User: The target is PTS sugar transporter subunit IIA from an Elusimicrobiota bacterium: MSQRTNPALAELLVPAAVACDLKASDKDGVLAELCGLAAFAGLVKESGAPLQAVRQREAQGSTGCGSGVAVPHARLAGLDRTAVAVGLSRAGVEFGSVDREPVHIFFLLLGPAGSPEAYLKALSQVARLVKETDFRKALRACASPAEVVALIRSHAV

My starting design is a 64-residue minibinder: MIIKVHYESDGLELDLEFDKDTKLLYAIVRRNGEERKYVINLKDFPFNYDDSDMLIIFAFFYAL

Co-folded model of the target and the binder:
Amino acid sequence: MSQRTNPALAELLVPAAVACDLKASDKDGVLAELCGLAAFAGLVKESGAPLQAVRQREAQGSTGCGSGVAVPHARLAGLDRTAVAVGLSRAGVEFGSVDREPVHIFFLLLGPAGSPEAYLKALSQVARLVKETDFRKALRACASPAEVVALIRSHAV
Amino acid sequence: MIIKVHYESDGLELDLEFDKDTKLLYAIVRRNGEERKYVINLKDFPFNYDDSDMLIIFAFFYAL
């Protein structure tokens, strides 16, 4: 049976990997909470190796790309599929963002080390969605993981 | 030093060149026979990015 080689963002996202009110109040706490979501959802075997990889990447420069958005990301050895987690912070977190504003919307992306195409597709889809002001407003207004997933599915290809 | 990135999916083609000395990101976006060129100034962004994934994010976030 042939399987799609590059799943869309909407196909990668599950409600168990969504938190509508992150509890963390600082950058490292957010990274840990997001990796914990991915592990809870079964997208990675455990949160430790993903967290270490994401910490190492974030240390090279913030993934806070402006307008309250950050995209923490890393490529992992031993990961078979692209993993996506979404976190929302109502209070906002100081993340070293390029516009120096707090971050409220987090998309964690973890990709396989040796096969980047699906991972890069997910990255591009996230960036295209979160650049839009109406999407960011709608996303922050979501009250449940199911609402987040539905919103992304209605906008993503 | 110049970092070059090529990305292609769903009929969209993106070619990036990031000049680490000037901190300028040059992007060429092609879709449906159209080509658009962008220059994104990353001078005030956190530096030491060898991360081509972040360059793709910046291109889509700021150019498109």

Where does it sit?

Model: Its helix lies across the target's Cys65, Val71 and Leu123, a nonpolar patch bordered by Arg57, Arg75, Lys121, Arg128 and Lys131. A binder strand and loop flank the helix. All structures and binding outcomes here are computed, not measured.

User: Do phenylalanine in place of Tyr7 and glutamate in place of Asp53 make it a weaker binder?

Model: Not weaker; predicted stronger, in fact. On the binder's first strand, Phe7 gives up a hydrogen bond to target Ser124 but stays packed. On the helix, Glu53 keeps the links to target Arg75 and Tyr119 and also reaches His73, perhaps through its extra length. Both substitutions carry forward, and each step builds on, and is compared with, the best design so far.

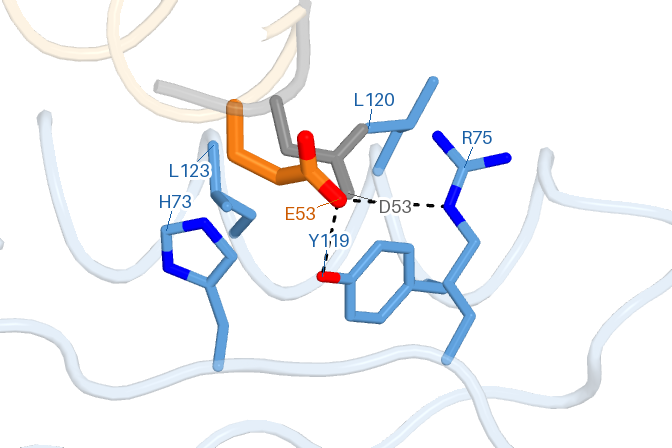
Glutamate (orange) in place of Asp53 (gray), with target His73, Arg75 and Tyr119 (blue). Dashes in these pictures mark polar contacts in a single prediction; the text counts only contacts that most of the models share.

User: Tell me if glutamate in place of Asp10, tryptophan in place of Phe47 and phenylalanine in place of Tyr62 compromise binding.

Model: Yes, predicted binding is badly compromised, with no reliable placement. Binder Asp10 paired with target Lys121, Phe47 lay against target Gly61 and Ser62, and Tyr62 hydrogen-bonded to the target's Cys65 backbone. Phenylalanine lacks the hydroxyl for that bond, one possible cause.

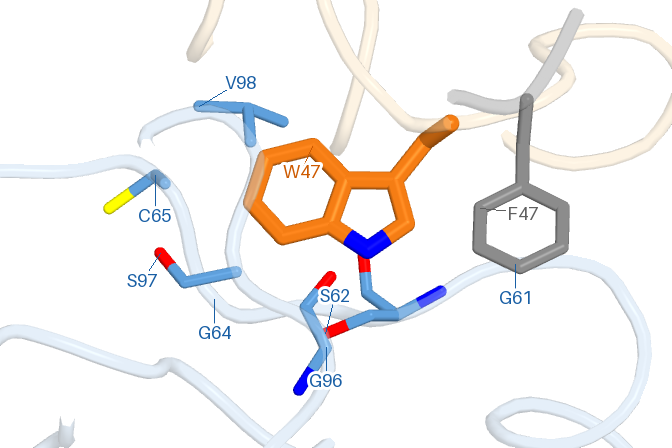
Tryptophan in place of Phe47, overlaid on the earlier pose near target Gly61 and Ser62.

User: Is binding worse or better with leucine in place of Met54, asparagine in place of Tyr62 and lysine in place of Leu64?

Model: Far worse, the prediction suggests, and no dependable complex emerges. Branched leucine may fit against target Thr63 and His73 less well than flexible methionine, asparagine may fall short of target Cys65, and lysine brings like charge toward target Lys131.

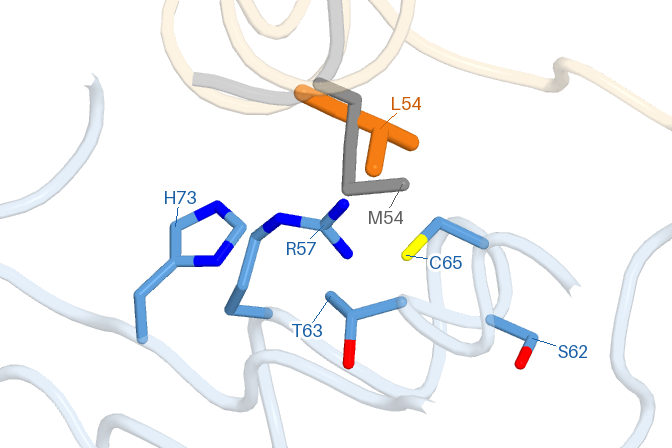
Leucine in place of Met54, near target Thr63 and His73.

User: Say whether methionine in place of Glu53, glutamate in place of Phe60 and methionine in place of Phe61 hurt or help.

Model: They hurt predicted binding greatly, leaving the pose uncertain. The binder helix loses the acid that paired with target Arg75 and the rings that covered target Ala127 and Val130. Their separate costs are unknown.

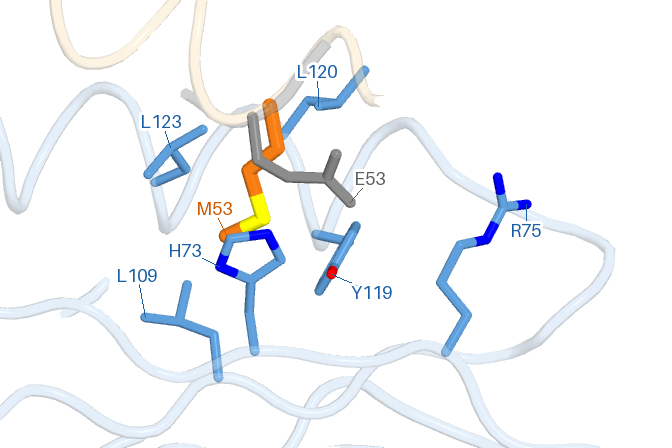
Methionine in place of Glu53, near target Arg75 and Tyr119.

User: I only have budget for improvements. Does serine in place of Val29 with asparagine in place of Tyr49 qualify?

Model: It doesn't; predicted binding drops sharply, with no trustworthy pose. The binder's loop residue Tyr49 touched target Ser62 and Val98. Its Val29 had no lasting target contact, so serine there might instead unsettle the binder's own sheet.

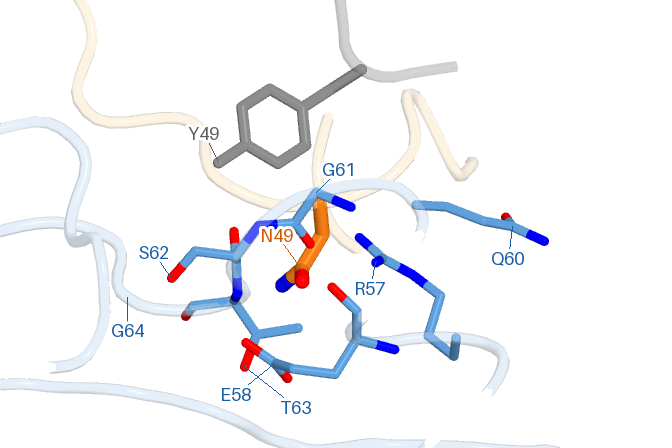
Asparagine in place of Tyr49, overlaid on the earlier pose near target Arg57 and Ser62.

User: What happens with aspartate in place of Ser9, leucine in place of Phe47 and threonine in place of Asp51?

Model: Modelled binding gets weaker. Binder Asp9 gains salt bridges to target Lys121 and Arg128. In the binder's loop, however, Leu47 leaves the target, and Thr51 loses the salt bridge to target Arg57 and hydrogen bond to His73. Those losses apparently outweigh the gains.

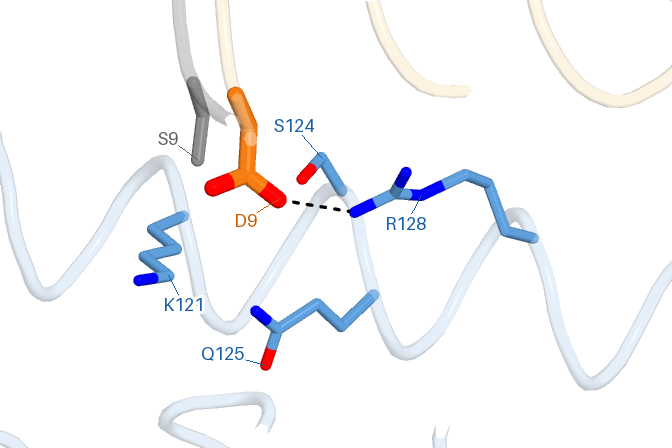
Aspartate in place of Ser9, near target Lys121 and Arg128.

User: Do tyrosine in place of Glu53 and leucine in place of Tyr62 make a weaker binder?

Model: Yes, a far weaker one in the prediction, without a settled position. Tyrosine cannot replace the charge facing target Arg75, nor leucine the hydrogen bond to target Cys65; either could matter.

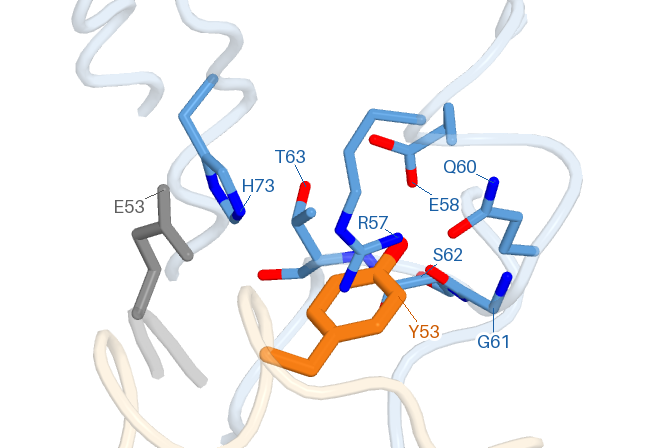
Tyrosine in place of Glu53, overlaid on the earlier pose near target Arg57 and His73.

User: Tell me if tyrosine in place of Phe45, serine in place of Phe61 and phenylalanine in place of Leu64 compromise binding.

Model: Yes, computed binding suffers severely, and the arrangement is unreliable. Small, polar serine probably leaves target Cys65, Val69 and Val130 uncovered, though the loop substitutions beside target Val98 and Lys131 may contribute.

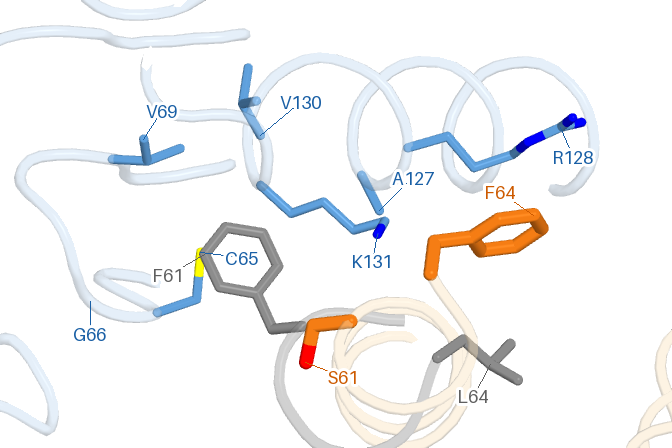
Serine in place of Phe61 and phenylalanine in place of Leu64, overlaid on the earlier pose near target Cys65, Val130 and Lys131.

User: Is binding worse or better with aspartate in place of Ser9, asparagine in place of Pro46 and methionine in place of Phe61?

Model: Better, by prediction. Binder Asp9 forms a salt bridge with target Lys121, which serine only grazed. Met61 keeps target Cys65 and Val130 covered, trading Val69 for Ala127, while binder Asn46 eases off target Val98. All three carry forward. Two appeared in losing steps, so a combination's result need not apply to each member.

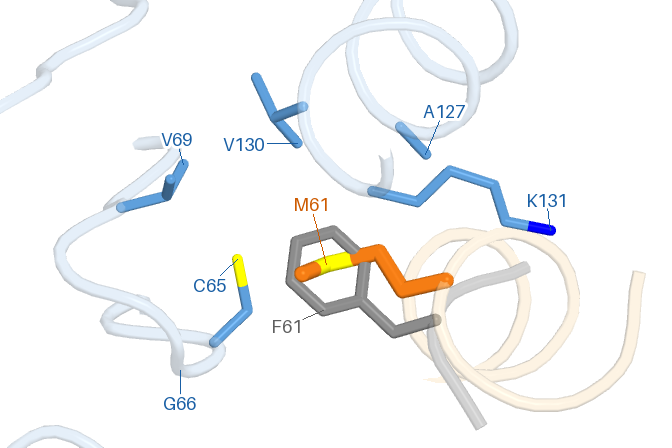
Methionine in place of Phe61, near target Cys65, Ala127 and Val130.

User: Say whether phenylalanine in place of Asp9, methionine in place of Leu12 and valine in place of Asp51 hurt or help.

Model: They hurt modelled binding greatly. Binder Phe9 touches more of the target and Met12 makes no lasting contact, while the salt bridges from positions 9 and 51 to target Lys121 and Arg57 vanish. Nonpolar bulk seems a poor exchange for charge pairing here.

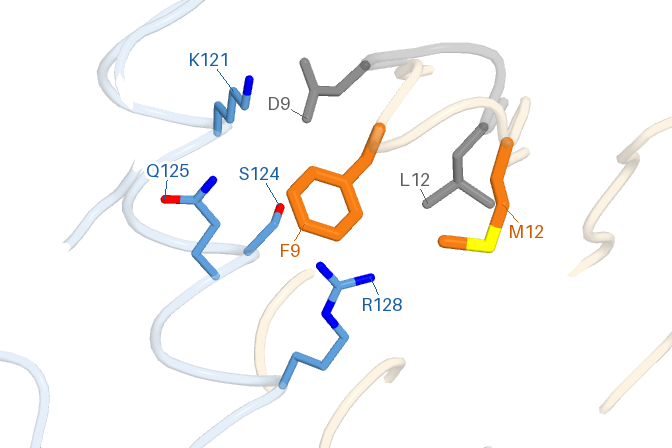
Phenylalanine in place of Asp9 and methionine in place of Leu12, near target Lys121 and Arg128.

User: Does glutamine in place of Phe7 with methionine in place of Phe47 qualify for my budget?

Model: It doesn't; expected binding falls steeply. The binder's Phe7 rested on target Leu120, Lys121 and Ser124, whereas polar glutamine keeps only Ser124, probably sacrificing useful nonpolar packing. Binder Met47 loses what were already faint contacts.

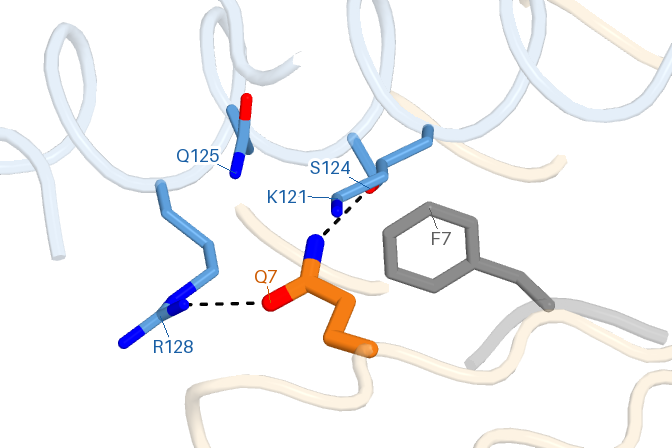
Glutamine in place of Phe7, with the old binder overlaid on the new pose, near target Lys121 and Ser124.

User: What happens with asparagine in place of Asp44, threonine in place of Asp51 and aspartate in place of Glu53?

Model: Predicted binding gets much weaker. Binder Thr51 cannot form a salt bridge with target Arg57; the shorter Asp53 takes over that pairing but abandons target Tyr119 and Leu123. One acid apparently cannot do both jobs. Binder position 44 had little contact to lose.

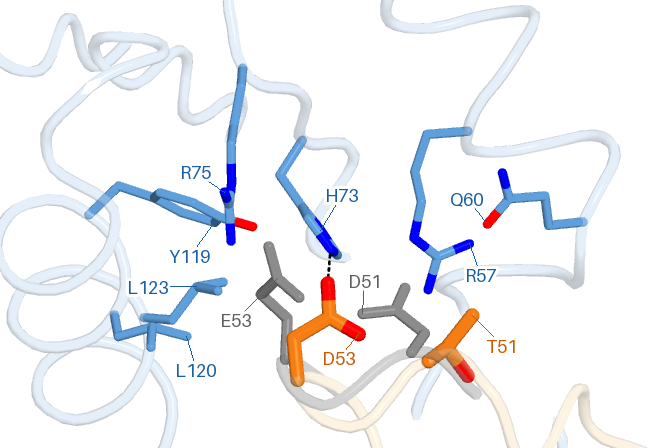
Aspartate in place of Glu53 and threonine in place of Asp51, near target Arg57, His73 and Tyr119.

User: Do isoleucine in place of Glu13, leucine in place of Phe58 and proline in place of Leu64 weaken the binder?

Model: No, it is predicted to be stronger. On its helix, Leu58 keeps target Cys65 but loses Val98. The backbone hydrogen bond to target Lys131 shifts from binder position 64 to Ala63, and Ile13 stays off the interface. These contacts don't explain the gain. All three carry forward.

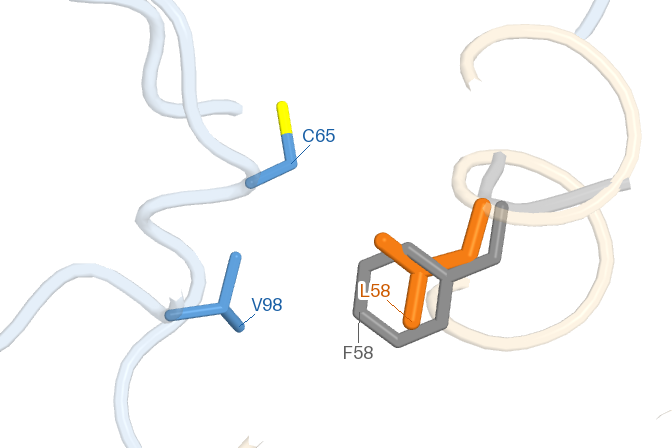
Leucine in place of Phe58, with target Cys65 and Val98.

User: Tell me if glutamine in place of Phe45, leucine in place of Phe47 and threonine in place of Asp51 compromise binding.

Model: Yes, modelled binding is compromised. Binder Gln45 still meets target Val98 and position 47 remains marginal, so the likeliest cost is losing aspartate's bonds to target Arg57 and His73.

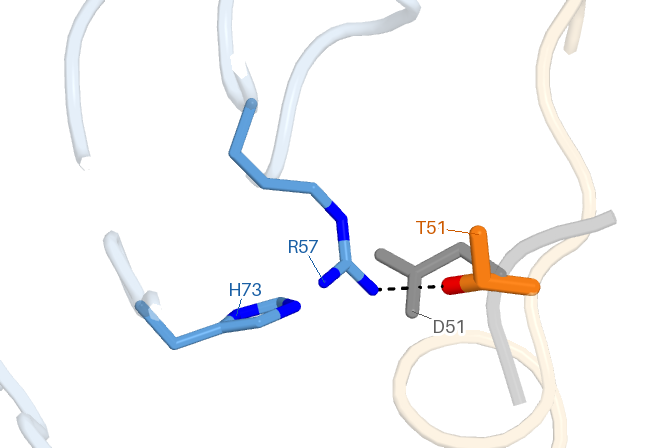
Threonine in place of Asp51, near target Arg57 and His73.

User: Is binding worse or better with lysine in place of Asp44, glutamine in place of Phe45 and threonine in place of Asp51?

Model: Worse, the prediction says. The same bonds to target Arg57 and His73 disappear, and binder positions 44 and 45 both leave target Val98. Lysine may also be unwelcome near target Arg100.

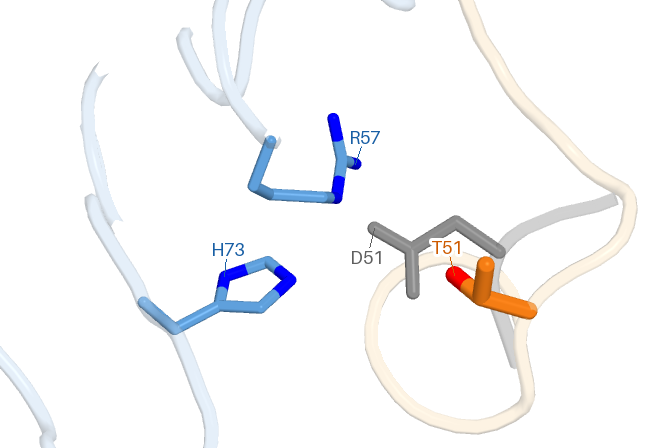
Threonine in place of Asp51, beside target Arg57 and His73.

User: Say whether threonine in place of Val39, glutamine in place of Phe45 and asparagine in place of Tyr49 hurt or help.

Model: Neither; predicted binding is about the same, so the best design so far stays. Binder Asn49 adds hydrogen bonds to target Arg57 and the Ser62 backbone without a net benefit, Gln45 keeps target Val98, and Thr39 lies off the interface. Glutamine being tolerated here points toward binder Thr51 in the previous two steps.

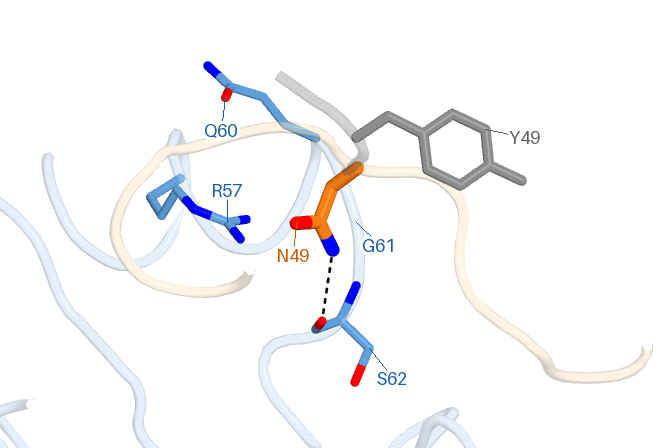
Asparagine in place of Tyr49, near target Arg57, Gly61 and Ser62.

User: Which design is best overall?

Model: The one carrying Phe7, Asp9, Ile13, Asn46, Glu53, Leu58, Met61 and Pro64. Its predicted binding is far better than the starting design's, and its interface is modelled with confidence.

Its sequence is: MIIKVHFEDDGLILDLEFDKDTKLLYAIVRRNGEERKYVINLKDFNFNYDDSEMLIILAFMYAP

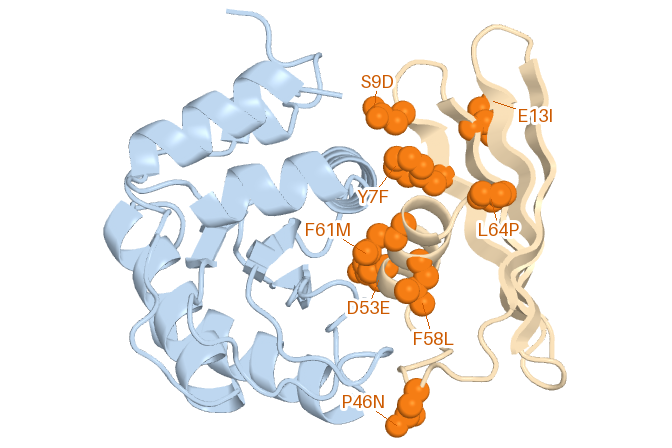
The final complex, with the target pale blue, the binder pale orange and side chains that differ from the start as orange spheres.

User: What does this target want from a binder?

Model: The predictions favor a nonpolar helix face with acids at its edge, though no substitution is tested alone, so individual roles are inferred. Binder Met54, Ile56, Ile57, Leu58, Phe60 and Met61 cover the patch around target Cys65, Leu123 and Ala127, and binder Phe7 extends that cover to target Leu120. Binder position 61 accepts phenylalanine or methionine.

Around that core, they favor binder Asp51 for target Arg57 and His73, binder Asp9 for target Lys121 and Arg128, and binder Glu53 for target His73 and Tyr119, although its early salt bridge to Arg75 does not persist. Binder Tyr62 supplies a hydroxyl to the target's Cys65 backbone.

They disfavor replacing those acids or that tyrosine, or putting polar side chains such as glutamine, glutamate and serine at binder positions 7, 60 and 61, respectively. Every step that does so has weaker predicted binding, even when new contacts appear elsewhere.